Minibinder design against a bacterial DUF488 domain-containing protein

This site on a bacterial DUF488 domain-containing protein posed a mixed chemical problem. An exposed strand edge offered backbone hydrogen bonds, but acidic and basic side chains lay close together around it, among small nonpolar patches. A binder had to cover this surface while compensating its polar groups for the water they lost.

Target sequence: MRKIVTIGVYGFDAESFLQRLRAAKVGLLLDIRRRRGVRGAEYAWANSLRLQAALEQAGIGYEHHLELAPTVEMLHLQHAEDDRSGVGKRSRRVLDGEYVRRYTGEILDRTDLTPVVSGSGVTALLCVERDPEACHRSLIAQRLAERHYLRIEHLLPD

Starting minibinder, 84 residues: MSRRERLEELAYEAFLETRERLRREGIYRGQFQIGPDIKLEMEAEPGSDRVYVHWRKGGKEKEVVLDARNIREDIRKLMEEILQ

The predicted pose of the binder on its target:
């Protein structure tokens, strides 16, 4: 049985992040960020090279799946909605409706998700936001639950 | 297998994962998603056959208790209520 989890960056530190992946027995992490860096010294552990080194030491595989990342244009749409709503990436709770429509039609409908659901063990989908609903990982999770009949666990910081 | 039966199976799997994670970790609260819009938050008590579930679907939400000793019927009732 294939197990899929999701995880973000905000709210974790390096130790708690790896602990959460270990507790869920994650064997493979799929990085679905367009840009693999997070601003702030407290999140430097999530920058691509540092994250890959930490995962390797933990025995967790890593793959960057840019085909599942939002486009720059989609990111601009969401940033504009954030600005209008007076929220930042760290406090967002819901994705903009146009962003959802564009991501679904341009990415999800055109991408073969078989690589995400095939294989054995537990696979994690990584993006940045604390709340899955603020991130495209929730849109992937919805598609997986709907079309591949999978149970998704959202790993959250304490 | 029907869509309802599939969802029942996924909820049952979440219940089993919650109990296994509690047994292994001592404390566990699971955040699961099944189907496109069904969210289940599950928490087990140490030393208990019960798992507490807070479910949400669309604008509806409730808290219920699943008992390991009656789990198949409890899952069926849970899914019947969620899909109502």
């Amino acid at each position: 049985m294939r197990k899929i989890v999701t995880i973000g960056v905000y709210g974790f530190d390096a130790e708690s992040f790896l602990q959460r992946l270990r507790a869920a027995k994650v064997g493979l992490l799929l990085d679905i960020r367009r840009r693999r860096g997070v601003r702030g010294a407290e999140y430097a552990w999530a920058n691509s090279l540092r994250l890959q080194a930490a995962l390797e030491q933990a025995g967790i595989g890593y793959e960057h799946h840019l085909e599942l990342a939002p486009t720059v244009e989609m990111l601009h749409l969401q940033h504009a909605e954030d600005d209008r709503s007076g929220v930042g990436k760290r406090s967002r709770r819901v994705l903009d409706g146009e962003y959802v429509r564009r991501y679904t039609g341009e990415i999800l409908d055109r991408t073969d998700l078989t690589p995400v659901v095939s294989g054995s063990g537990v696979t994690a989908l990584l993006c940045v936001e604390r709340d899955p609903e603020a991130c495209h990982r929730s849109l992937i999770a919805q598609r997986l639950a709907e079309r591949h009949y999978l149970r998704i666990e959202h790993l959250l910081p304490d | 297998m029907s869509r309802r039966e599939r969802l029942e199976e996924l909820a049952y799997e979440a219940f089993l994962e919650t109990r296994e994670r509690l047994r292994r970790e001592g404390i566990y609260r699971g955040q699961f998603q099944i189907g496109p819009d069904i969210k289940l938050e599950m928490e087990a008590e140490p030393g208990s056959d019960r798992v507490y579930v807070h479910w949400r679907k669309g604008g509806k939400e409730k808290e219920v208790v699943l008992d390991a000793r009656n789990i198949r019927e409890d899952i069926r009732k849970l899914m019947e209520e969620i899909l109502q």

All structures and binding outcomes here came from a prediction model, not from measurement. Each variant was compared with the parent sequence, meaning the best design up to that point, and every swap was in the binder.

1. L10T, F32L and G35S together scored below the parent sequence. In the binder's first helix, L10 had rested against target Y149, L150 and R151, whereas the shorter threonine only grazed that area. On the first strand, L32 kept target E153 but lost R151, while loop position 35 still just brushed target A145. Thinner packing was a plausible cause, though no swap was isolated.

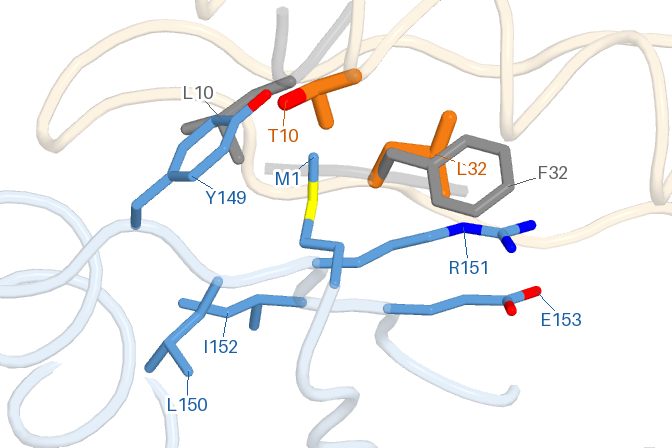
L10T and F32L near target Y149, L150, R151 and E153, with old side chains gray, new ones orange and target residues blue. Throughout, dashed lines are the polar contacts of just the one model drawn; the text follows the consensus of the predictions, so the two can differ.

2. The predicted effect of R6L, L10V and E13I was negative. The original helix residues had covered target M1, Y149, L150 and R151. The variant could not be placed reliably, so its contacts offered no explanation.

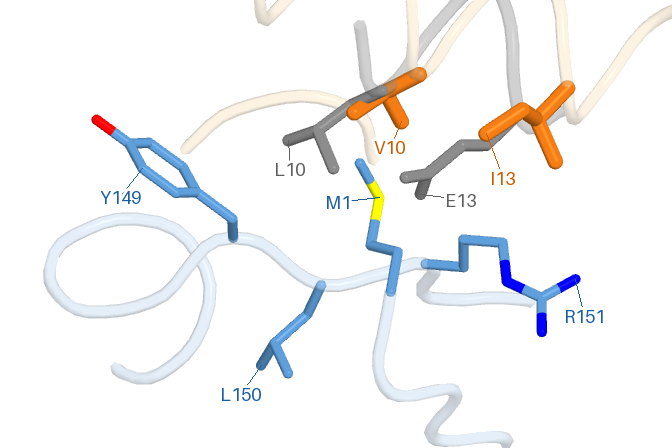
L10V and E13I beside target M1, Y149, L150 and R151.

3. With R21Y, E25R and P36F, computed binding went down sharply. Binder R21 had formed a salt bridge from the helix to target E153, E25 had skimmed target Q19 and A23, and loop residue P36 had leaned on target E146. Tyrosine could not supply that salt bridge, but without a dependable pose the cause stayed uncertain.

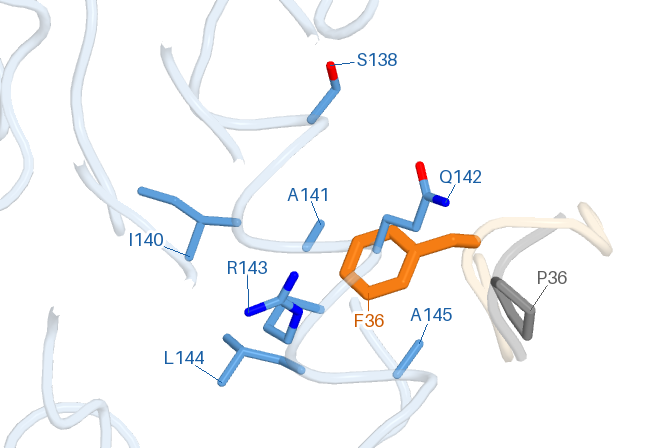
P36F, with the variant laid onto the earlier design's pose, near target A141, Q142 and A145.

4. E25D scored above the parent sequence and replaced it. Near the end of the first helix, glutamate had only skimmed target Q19 and A23, while the shorter aspartate settled against A23. Binder P36 gained a backbone hydrogen bond to target Q142, although polar links to target K3, E153 and H154 disappeared. This mixed exchange did not clearly explain the gain.

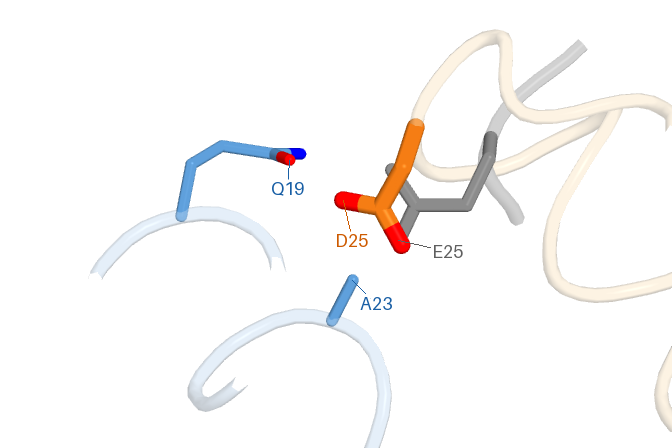
E25D beside target Q19 and A23.

5. L10S was predicted to be harmful. Leucine had packed against target L150 and R151, which serine hardly reached. New salt bridges from binder E17 to target K3 and R151 did not compensate, suggesting that position 10 needed a longer side chain.

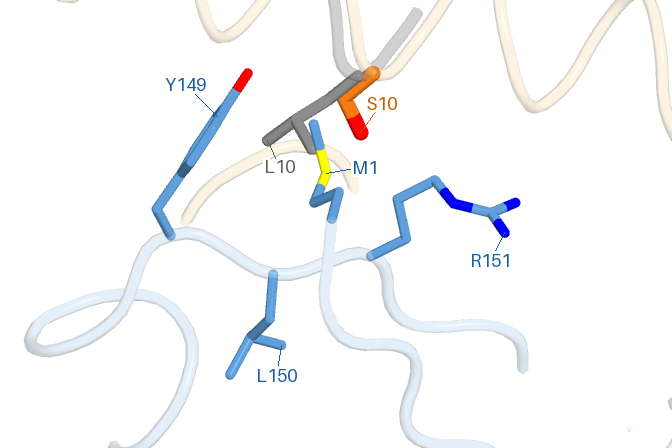
L10S near target M1, Y149, L150 and R151.

6. R24L was computed to be strongly unfavorable. Late in the first helix, arginine had donated a hydrogen bond to the backbone of target A23, whereas leucine made no lasting contact. That bond apparently outweighed any repulsion between the arginine and target K25.

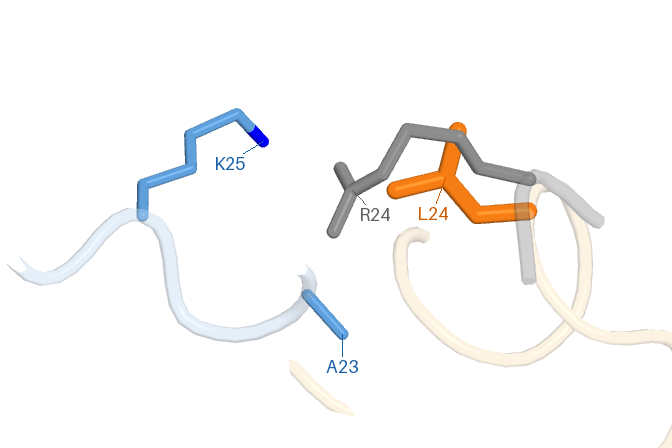
R24L beside target A23 and K25.

7. R24W scored far below the parent sequence. Tryptophan did reach the target, lying against Q19 and A23, but the backbone hydrogen bond was again missing. Together with R24L, this suggested that nonpolar surface could not replace arginine's long, flexible donor.

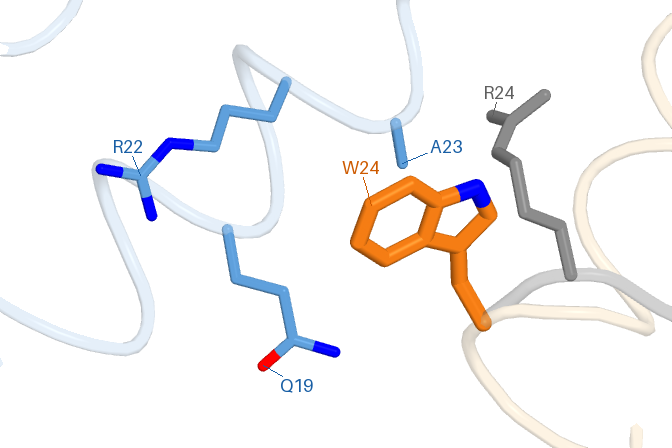
R24W, with the old binder laid onto the new pose, near target Q19, R22 and A23.

8. I34W had a large negative predicted effect. Isoleucine on the first strand had packed against target R151, while tryptophan found no stable partner. Binder R6, L10 and F32 also lost contacts with target Y149, L150 and R151, respectively, so the bulky ring may have unsettled its neighbors.

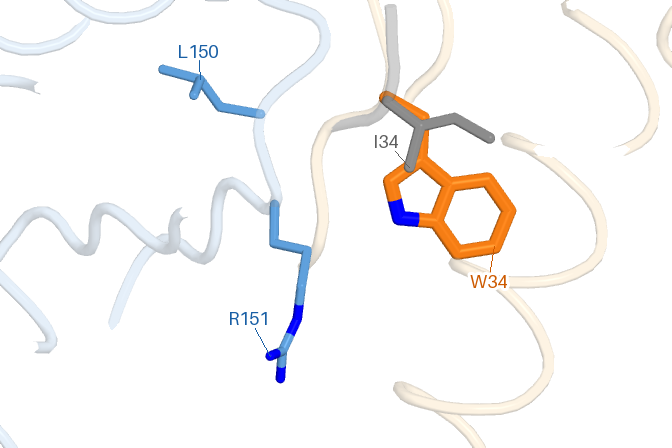
I34W near target L150 and R151.

9. R6K, I34F and K39L were predicted to be harmless together, scoring about level with the parent sequence, which was retained. Binder K6 still touched target Y149 but lacked arginine's hydrogen bond to its backbone. F34 lost target R151, and L39 on the second strand gave up the salt bridge to target E133. These losses left the neutral result unexplained, but hinted that I34W had cost more than its own R151 contact.

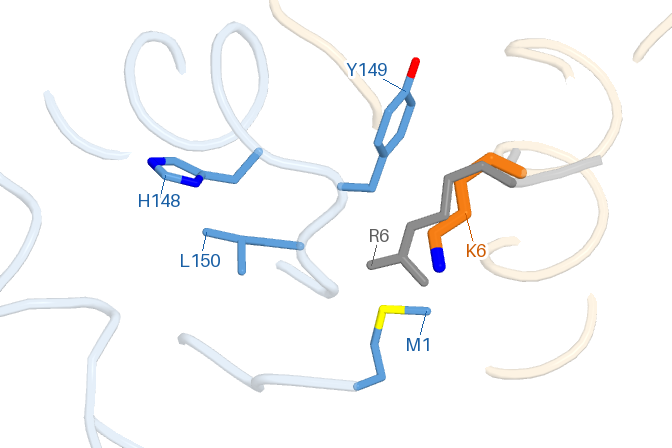
R6K beside target M1, H148, Y149 and L150.

10. R3Q, E17R and P36L sent computed binding far down. Binder R3 had touched target Y149, E17 had sat near the like charge of target E153, and P36 had contacted target Q142, E146 and Y149. No reliable pose emerged. Variant 3 had also replaced P36, so proline's rigidity may have mattered, but it was never tested alone.

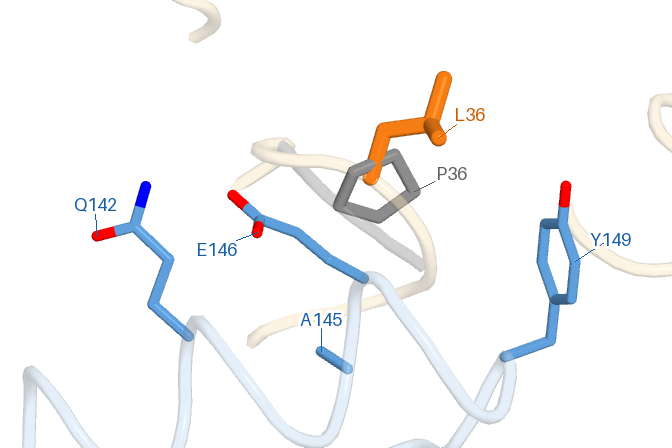
P36L near target Q142, A145, E146 and Y149.

11. L7F was computed to be unfavorable. Early in the first helix, leucine had rested on target Y149, but phenylalanine held no steady contact. Binder E13 also lost its salt bridge to target R151, and I34 its packing there. The rigid ring probably fitted this edge less well.

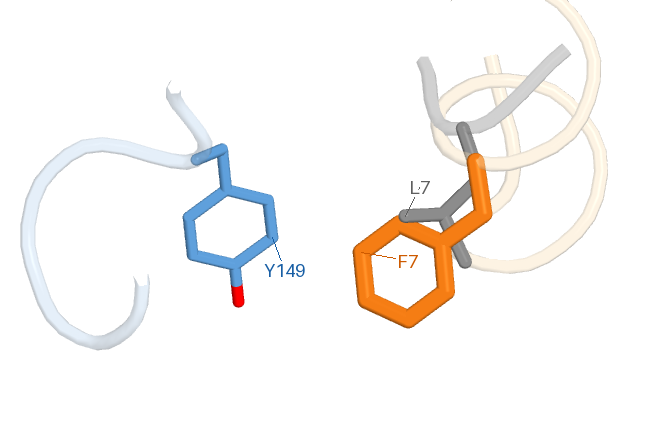
L7F beside target Y149.

12. R19K, D25E and I27T scored below the parent sequence. Binder position 19 had no regular contact either way, E25 drew back from target A23, and T27 lost the loop isoleucine's packing against target R20. Looser contact with this target helix was a possible cause, though the blame could not be divided.

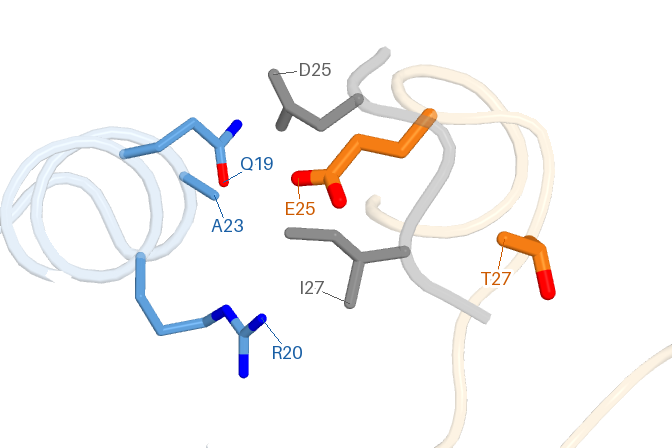
D25E and I27T near target Q19, R20 and A23.

13. L10Q was predicted to be helpful and joined E25D in the parent sequence. Leucine had packed against target L150 and R151. Glutamine instead lay against target M1 and Y149 and hydrogen-bonded to the L150 backbone, while binder E17 regained its salt bridge to target K3. Unlike serine or threonine, glutamine apparently had the length to pack and still deliver a polar tip.

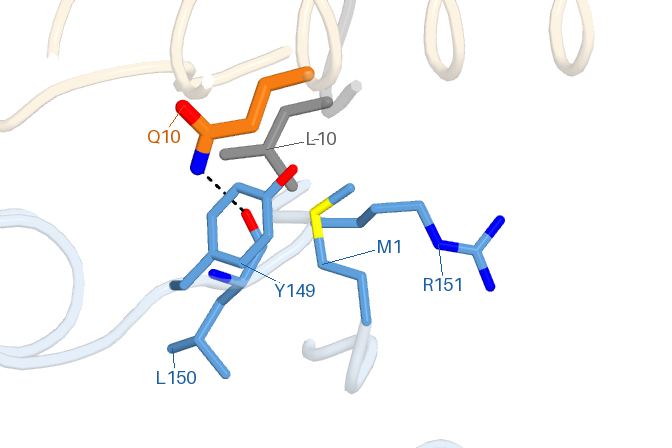
L10Q among target M1, Y149, L150 and R151.

14. With Q10L, Q31L and F32Y, computed binding went down. On the binder strand, L31 preserved backbone pairing with target H154 and packing against H154 and L156, while Y32 touched target R151 as well as E153. L10 forfeited the hydrogen bond to target L150. Given variant 13, that reversal was the likeliest cause.

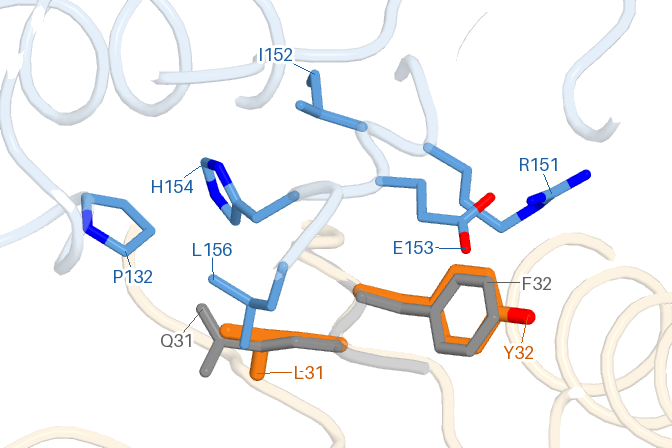
Q31L and F32Y near target R151, E153, H154 and L156.

15. The predicted effect of D25L, F32M and K39R was strongly negative. Binder L25 packed more closely on target A23, M32 retained target E153, and R39 kept the salt bridge to target E133 while reaching H154. Binder P36 lost its contact with target A145, but the contacts did not explain so large a drop.

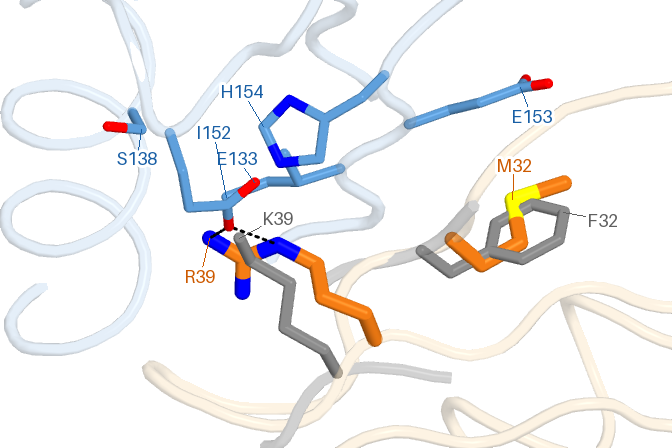
K39R and F32M near target E133, E153 and H154.

16. With T18I, D25E and G58D, computed binding went up, and all three were kept. Binder positions 18, in the helix, and 58, in a loop, had no lasting target contact before or after. D25 had only grazed target A23 in this parent sequence, whereas E25 packed against it, as did binder R21. Since aspartate had been preferred earlier, either the context had changed or the other swaps supplied the gain.

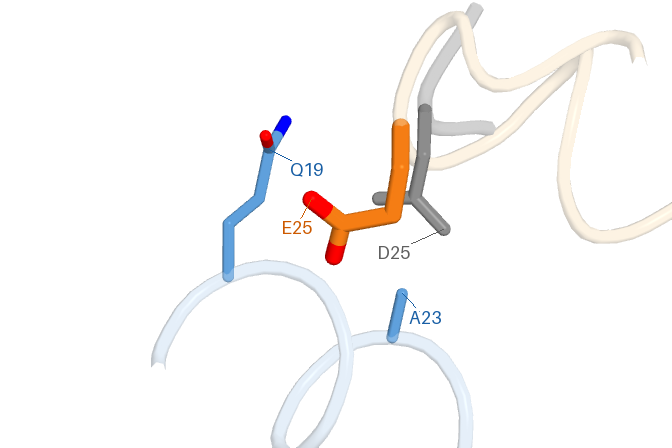
D25E beside target Q19 and A23.

Variant 16 was the best overall, scoring far above the start with a confidently predicted interface. Its net swaps were L10Q, T18I and G58D, position 25 having returned to glutamate.

Final sequence: MSRRERLEEQAYEAFLEIRERLRREGIYRGQFQIGPDIKLEMEAEPGSDRVYVHWRKDGKEKEVVLDARNIREDIRKLMEEILQ

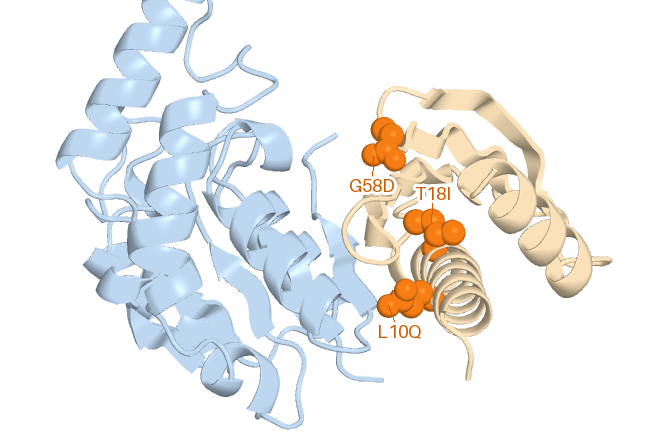
The final complex, with the target pale blue, the binder pale orange and side chains that differ from the start shown as orange spheres.

For this target, the predictions favored a binder that satisfied exposed backbone groups. Binder Q31 and Q33 paired through their main chain with target H154 and I152. From the helix, long hydrogen-bond donors, glutamine at 10 and arginine at 24, reached the backbones of target L150 and A23. These two side chains had the clearest support from single swaps.

Around them, the final model matched charges, pairing binder E17 with target K3 and R151, binder R21 with target E153, and binder K39 with target E133, although that last bridge appeared dispensable. Binder R6, I27, F32 and P36 supplied packing, and position 25 was acidic in every parent sequence, with no settled preference for length. The predictions argued against short side chains at binder position 10, hydrophobic replacements at 24, phenylalanine at 7, tryptophan at 34 and, more tentatively, losing proline at 36.